# Exploring a minibinder against a DUF3219 family protein

The target is a DUF3219 family protein from Bacillaceae.

Target sequence: MQQTVILNDDLKLEPTNLSTDEVIDPKIGIERKTLSIDFKVTSEDYHRVATFLYKNDFDVNVPSLNLRFQAYIQKYTTSVTNLYKENQIGDYSLTLIEKMD

Starting binder sequence: GEIEEFMRMLESMSKDDLIAVAFFAVDLAGGFYFLLGLPRPEGESEEEERRRLIRFILRFLREHPENREEIREFIRKLQ

Predicted starting complex, target first:
């Protein structure tokens, strides 16, 4: 079964790996959800994905896990080169953390 | 010089293209620079946003001369 992560009812990510956790917010001592997403981005999709991630304000929906929350990027790492060439694929790792008031 | 050439190229680009170039620079560094200034602050005008994106990219180009050619090729692909 393919898991899909949907951001802002718009960008759909098909993860190669997906995990969730809860961390304790040190300021208030309560748990915040995190979602870690490994996914691939092609040269053809790069501009669209980059401009979308730049928003850094997401309504996260993972239907397979019945999971929905508001988040921003806690961690962003990549393993990419040569995405200016056609038919290239980059590997991305993104950790989203639940927004608190 | 070379930085001035980059500045002229960047000043002619759309905001979305500048975002893509800034992301590409961050990605070449393994994602390290993303949280240091790429996400959009609240209340920024489009002109302020463009200037911030250009400054970010130019700073990267000054600090990472080894990545200049890859970034130049990326810009060319965006047209």
């Amino acid at each position: 079964m393919q898991q899909t992560v949907i951001l802002n009812d718009d960008l759909k990510l098909e993860p190669t790996n997906l995990s969730t956790d809860e961390v304790i917010d040190p300021k208030i001592g309560i748990e915040r959800k995190t979602l870690s997403i490994d996914f691939k981005v092609t040269s053809e999709d790069y501009h669209r994905v980059a401009t979308f991630l730049y928003k850094n304000d997401f309504d996260v929906n993972v239907p397979s896990l019945n999971l929905r929350f508001q988040a921003y990027i806690q961690k962003y790492t990549t393993s990419v080169t040569n995405l200016y060439k056609e038919n290239q694929i980059g590997d991305y790792s993104l950790t989203l953390i639940e927004k608190m008031d | 010089g070379e930085i001035e050439e980059f500045m002229r190229m960047l000043e002619s680009m759309s905001k979305d293209d500048l975002i893509a170039v800034a992301f590409f620079a961050v990605d070449l560094a393994g994602g390290f620079y993303f949280l240091l200034g790429l996400p959009r602050p609240e209340g920024e005008s489009e002109e302020e946003e463009r200037r911030r994106l250009i400054r970010f990219i130019l700073r990267f180009l000054r600090e990472h001369p080894e990545n200049r050619e890859e970034i130049r090729e990326f810009i060319r692909k965006l047209q």

All structures and binding outcomes here are computed predictions, with no measurements behind them.

## 1. I19->T

Is the I19->T variant an improvement over the starting design for binding the target?

Result: No, it is predicted to be a large step backward. In the binder's second helix, I19 rests against target T51 and Y54. Threonine is smaller and more polar, so it may cover that patch poorly, though the variant cannot be placed reliably on the target.

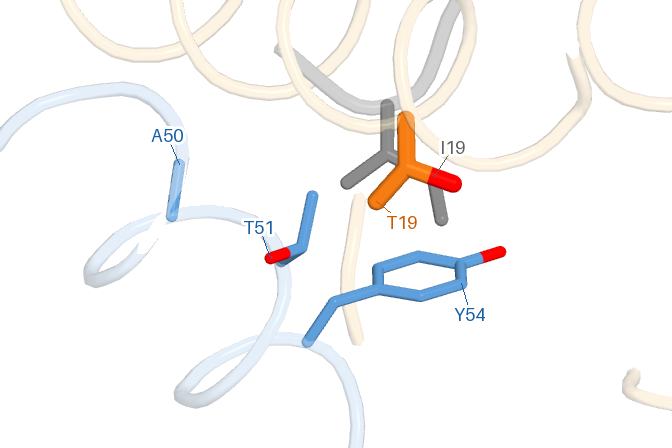
I19->T is shown with the old side chain gray, the new one orange, and target A50, T51 and Y54 blue. Throughout, dashed lines are the polar contacts of just the one model drawn; some don't hold up in repeat predictions, and the text doesn't count them.

## 2. R40->Y/R52->V

Does the R40->Y/R52->V variant represent an improvement in binding?

Result: No, a severe regression is predicted. Both binder arginines engage target Y54: loop residue R40 leans against it, and R52 in the third helix forms a hydrogen bond that valine's side chain cannot. The variant has no dependable binding arrangement, and neither replacement can be blamed alone.

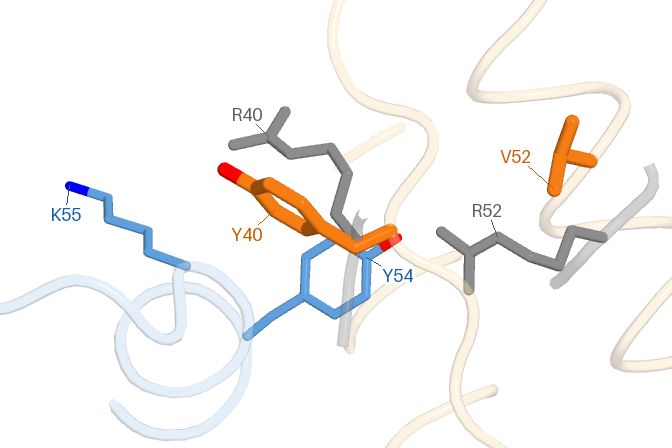
R40->Y/R52->V appears beside target Y54 and K55.

## 3. F23->M

Does F23->M hurt binding?

Result: No, it is predicted to help, and this variant becomes the incumbent, the design on which further replacements are made. In the second helix, methionine keeps the backbone hydrogen bond to target Y46 and contact with target A50, Y54 and Y76, giving up target L53. Binder F34 gains target N56, while binder D16 and R40 lose their packing. A slimmer, flexible hydrophobic side chain may fit better among these tyrosines.

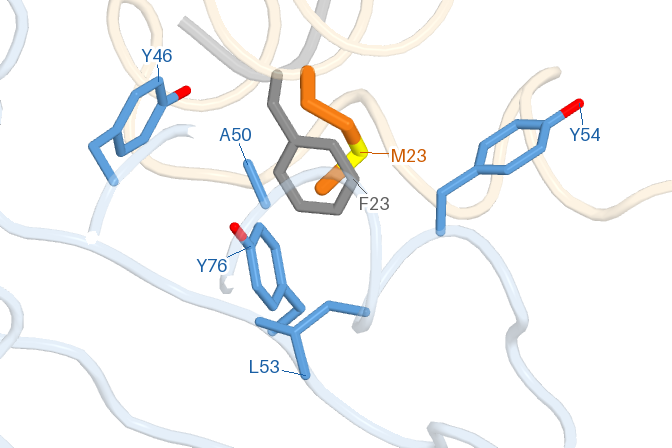
F23->M is shown among target Y46, A50, L53, Y54 and Y76.

## 4. D27->W/G30->Y

Does D27->W/G30->Y strengthen or weaken the complex?

Result: It greatly weakens the modelled complex. Binder D27, in the second helix, hydrogen-bonds to target Y46, Y76 and Y92, whose hydroxyls are natural partners for a carboxylate. Tryptophan lies against these tyrosines but bonds only to Y76. In the following loop, binder G30's backbone bond with target T78 gives way to a tyrosine grazing target V80. Lost hydrogen bonds at either site could explain the decline.

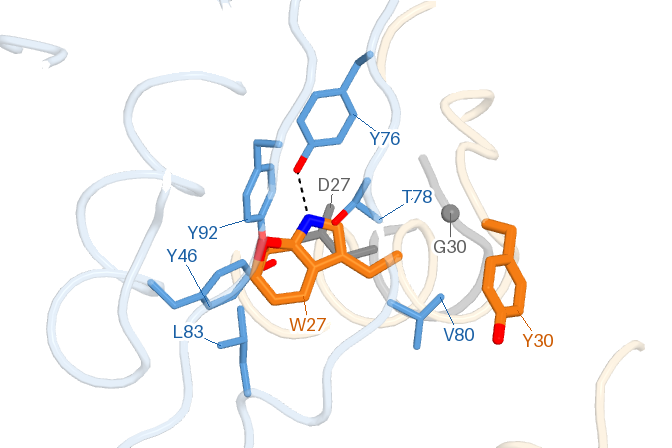
D27->W/G30->Y is drawn with target Y46, Y76, T78, V80, L83 and Y92.

## 5. D16->L

Would D16->L hurt how this binder sticks to the target?

Result: No, no real effect is predicted, and the incumbent stays. Binder D16, early in the second helix, only brushes target H47 and T51, whereas leucine settles against both. Extra nonpolar contact here apparently adds little.

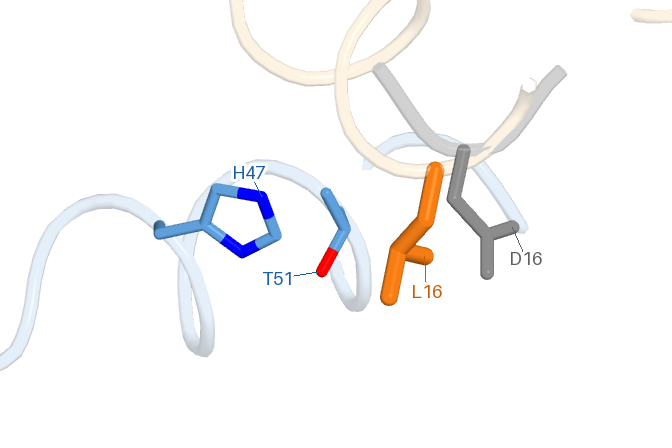
D16->L appears next to target H47 and T51.

## 6. I19->Y

Is the I19->Y variant an improvement over the incumbent?

Result: No, predicted binding takes a large step backward. Isoleucine fits against target T51 and Y54, but with tyrosine no trustworthy placement emerges. Since the smaller threonine also fares badly, this position probably depends on shape as well as hydrophobicity.

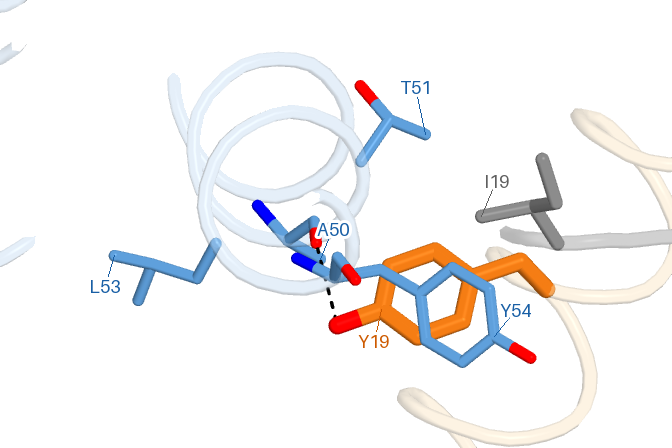
I19->Y is shown with target A50, T51, L53 and Y54.

## 7. D27->T/L38->Y

Does the D27->T/L38->Y variant represent an improvement in binding?

Result: No, it is a predicted regression. Threonine touches target Y76, T77 and T78 without aspartate's hydrogen bonds to the tyrosines, and binder loop position 38 trades target Y54 for N56. The binder shifts, losing the backbone bonds from its M23 and G30 to target Y46 and T78. Either replacement could drive that movement.

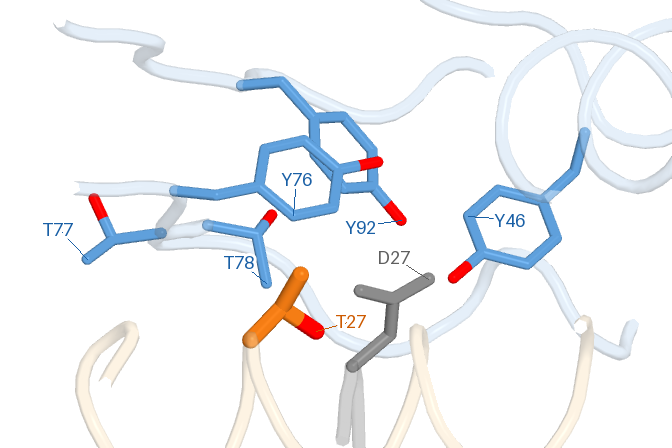
D27->T is drawn with target Y46, Y76, T77, T78 and Y92.

## 8. M23->Q/L35->S

Does M23->Q/L35->S hurt binding?

Result: Yes, it is predicted to hurt. Glutamine retains most of methionine's contacts but loses target Y54. Binder loop residue L35 skims target I73 and Q74, while serine makes no lasting contact. Binder D27 also loses its backbone bond to target T78. Both replacements add polarity, which may loosen hydrophobic packing, but their effects are not separated.

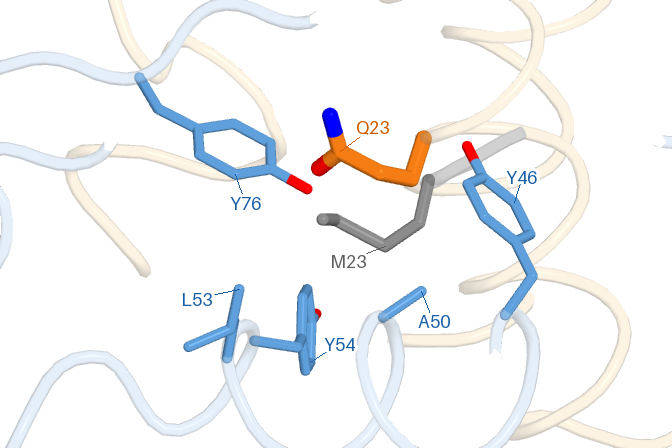
M23->Q appears among target Y46, A50, L53, Y54 and Y76.

## 9. I19->R/K77->I

Does I19->R/K77->I strengthen or weaken the complex?

Result: It is predicted to weaken it sharply. Arginine keeps I19's contact with target Y54 but loses target T51. In the binder's fourth helix, position 77 touches target Y84 before and after. The earlier single replacements make position 19 the likelier cause, though removing the lysine may contribute.

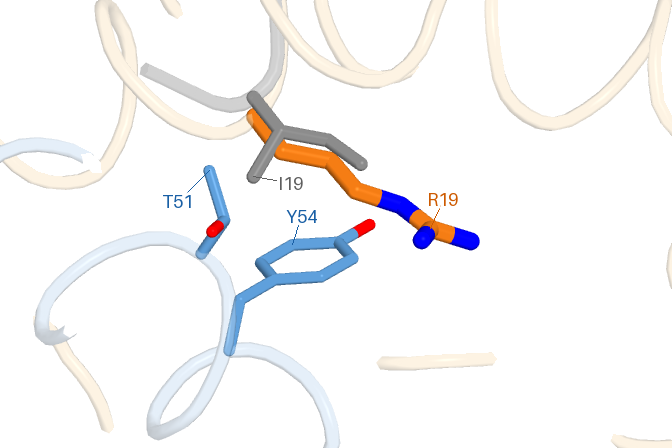
I19->R is shown beside target T51 and Y54.

## 10. I19->W/K77->Q

Would I19->W/K77->Q hurt how this binder sticks to the target?

Result: Yes, it is predicted to hurt badly. The incumbent sets I19 against target T51 and Y54, and K77 against target Y84, whereas the variant's placement is too uncertain to assign contacts. Tryptophan may be too bulky here, consistent with the tyrosine result, but it is not tested alone.

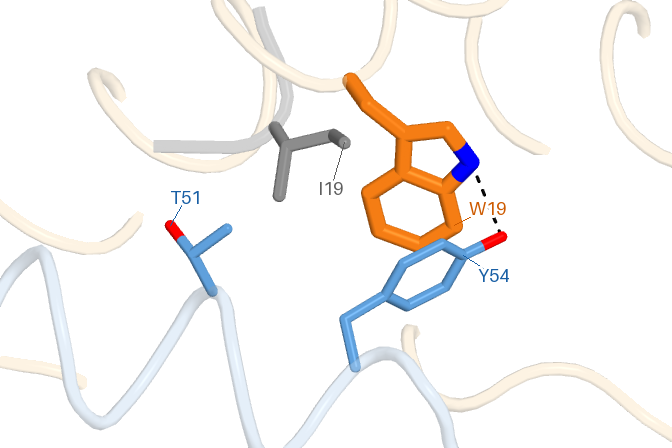
I19->W is drawn with target T51 and Y54.

## 11. E49->D/E73->Q

Is the E49->D/E73->Q variant an improvement over the incumbent?

Result: Yes, predicted binding improves, and both replacements join M23 in the new incumbent. In the third helix, binder E49 hydrogen-bonds to target Y54; the shorter aspartate lets go, as does binder R52. The binder's loop engages that tyrosine instead, through a P39 backbone bond and contact from P41. In the fourth helix, neutral Q73 rests against target Y84, where E73 has no persistent contact. Either change, or both, may supply the gain.

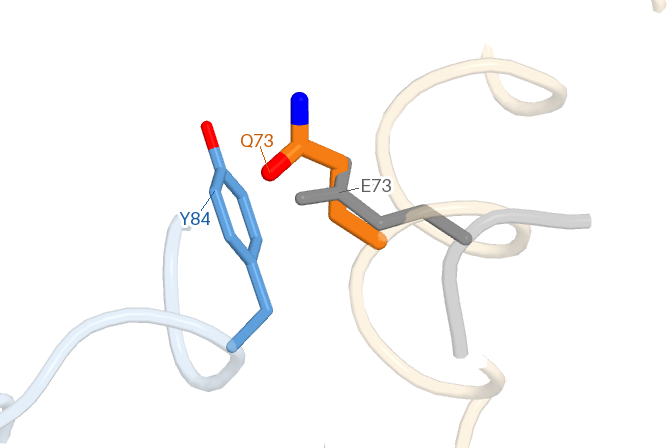
E73->Q appears beside target Y84.

## 12. P39->M

Does the P39->M variant represent an improvement in binding?

Result: No, a large regression is predicted. Proline's backbone bond to target Y54 disappears, and methionine meets target N56 instead. Binder P41 loses target Y54 and binder F34 loses target L53. Binder D49 and R52 now hydrogen-bond to Y54, without making up the loss. Proline's rigid ring probably holds the loop in a useful shape.

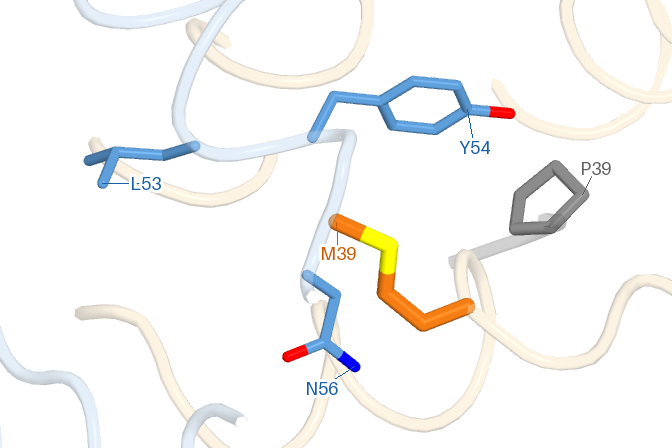
P39->M is shown with target L53, Y54 and N56, the old binder overlaid on the new pose.

## 13. L38->I/P39->M

Does L38->I/P39->M hurt binding?

Result: Yes, computed binding suffers greatly. Isoleucine preserves leucine's contact with target Y54, but methionine again exchanges the backbone bond to Y54 for contact with target N56. Binder F34 and P41 also lose packing. The conservative change next door evidently does not compensate for removing proline.

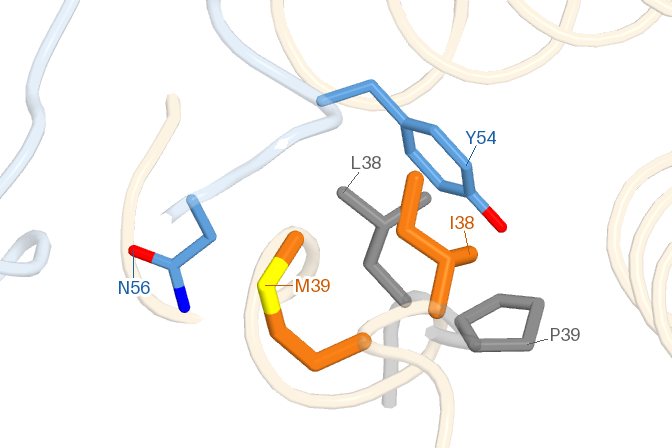
L38->I/P39->M is shown with target Y54 and N56, the old binder overlaid on the new pose.

## 14. M23->F/Q73->E

Does M23->F/Q73->E strengthen or weaken the complex?

Result: It greatly weakens the predicted complex. Both replacements restore starting residues. Phenylalanine reaches target L53 but loses target Y54 and the backbone bond to target Y46, while glutamate still touches target Y84. Binder D27 and G31 lose backbone bonds to target T78. This agrees with the earlier benefit of methionine alone, though the charge at position 73 may also matter.

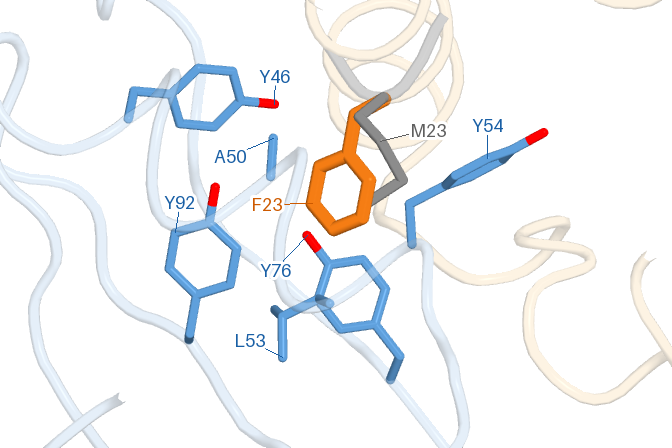
M23->F appears among target Y46, A50, L53, Y54, Y76 and Y92.

## 15. D27->I

Would D27->I hurt how this binder sticks to the target?

Result: Yes, it is expected to hurt a great deal. Isoleucine still contacts target Y46, Y76, T78 and Y92 but makes none of aspartate's hydrogen bonds. Backbone bonds from binder M23 and G30 vanish too. This single replacement suggests that the site needs a polar partner, and that merely filling it is not enough.

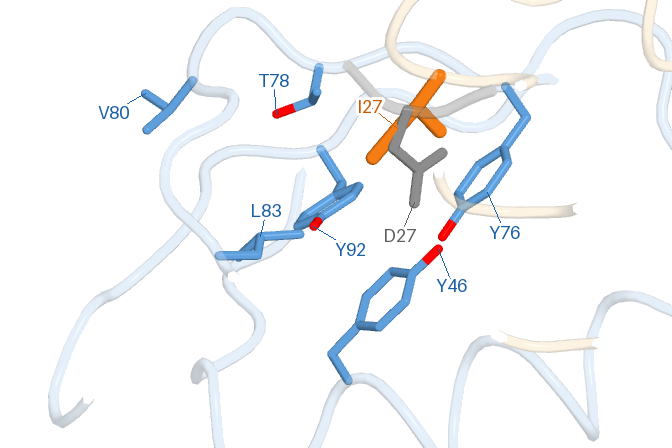
D27->I is drawn with target Y46, Y76, T78, V80, L83 and Y92.

## 16. D17->E

Is the D17->E variant an improvement over the incumbent?

Result: No, it is a large predicted step backward. Binder D17, in the second helix, hydrogen-bonds to target H47, whereas glutamate finds no stable partner on the target. The charge is unchanged, so the extra carbon probably carries the carboxylate out of position.

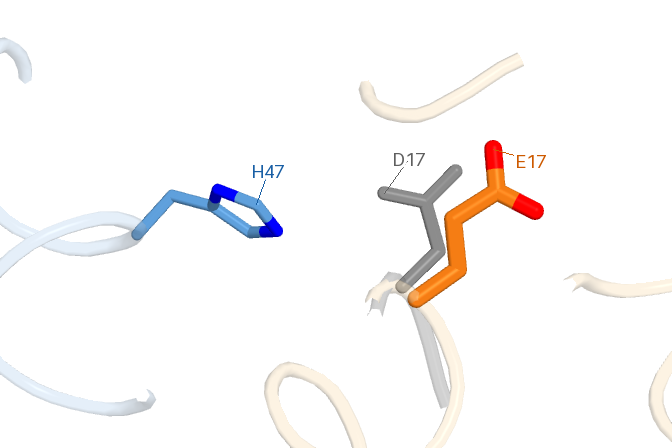
D17->E appears beside target H47.

## 17. E70->W

Does the E70->W variant represent an improvement in binding?

Result: No, predicted binding is neither better nor worse, and the incumbent stays. Binder E70, in the fourth helix, bonds to the backbone of target N82 and touches target Y84. Tryptophan lies against both without that bond, so its broader surface may roughly offset the loss.

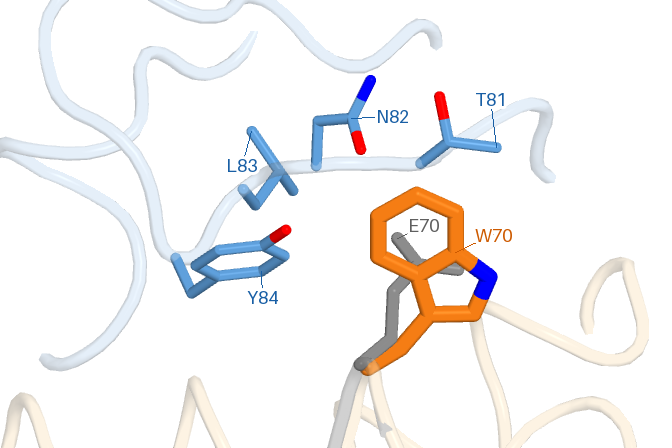
E70->W is shown with target T81, N82, L83 and Y84.

## 18. A20->V/P39->M

Does A20->V/P39->M hurt binding?

Result: Yes, it is predicted to hurt. In the second helix, valine keeps alanine's contact with target H47 and adds target Y46. Methionine touches target Y54 and N56 but lacks proline's backbone bond. The decline is milder than with P39->M alone, so valine may soften it, though it is untested with proline retained.

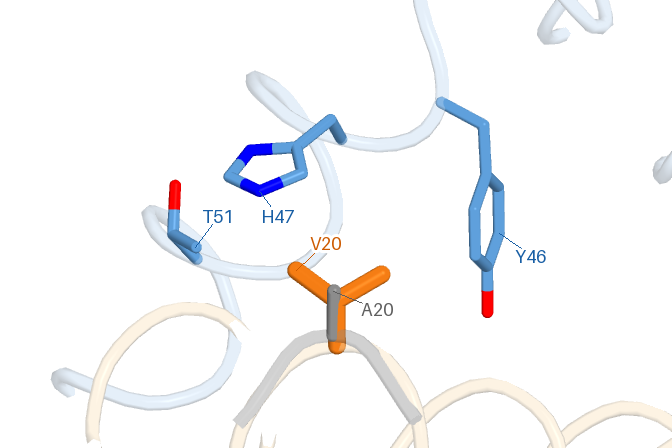
A20->V is drawn with target Y46, H47 and T51.

## Which design comes out best?

The design from variant 11 is best overall. It carries F23->M/E49->D/E73->Q, has a confidently modelled interface, and is predicted to bind far better than the start.

Final binder sequence: GEIEEFMRMLESMSKDDLIAVAMFAVDLAGGFYFLLGLPRPEGESEEEDRRRLIRFILRFLREHPENREEIRQFIRKLQ

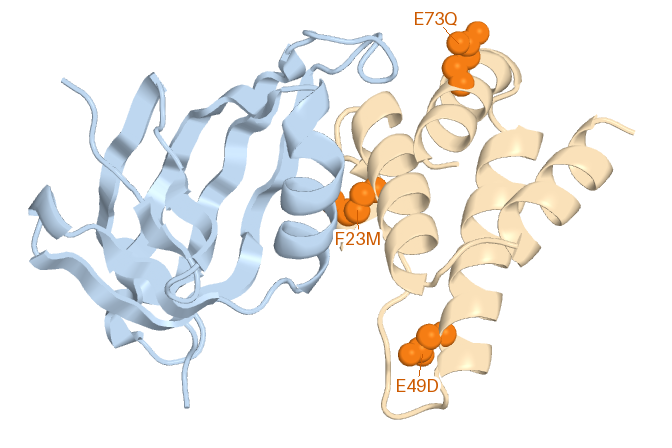
The whole final complex shows the target in pale blue and the binder in pale orange, with side chains that differ from the start as orange spheres.

## What does this target want from a binder?

Along the binder's second helix, the predictions favor closely fitted side chains. Aspartate suits position 17, facing target H47, and position 27, among target Y46, Y76 and Y92. Isoleucine at 19 covers target T51 and Y54, and flexible, hydrophobic methionine at 23 does better than phenylalanine.

In the following loop, they favor binder G30 and G31 bonding through their backbones to target T78, aromatic F34 against target L53, I73 and Y76, and L38 through P41 gathered around target Y54, with proline at 39. The binder's fourth helix meets target Y84 through E70, Q73, F74 and K77. Short D49 and neutral Q73 are favored as a pair, with their separate contributions unresolved.

The predictions argue against lengthening binder D17, putting polar or bulky residues at 19, removing the carboxylate at 27, or exchanging P39 for methionine. Larger hydrophobic side chains at 16 and 70 are tolerated but bring no predicted gain. Overall, they favor preserving hydrogen bonds and loop shape over simply adding contact surface.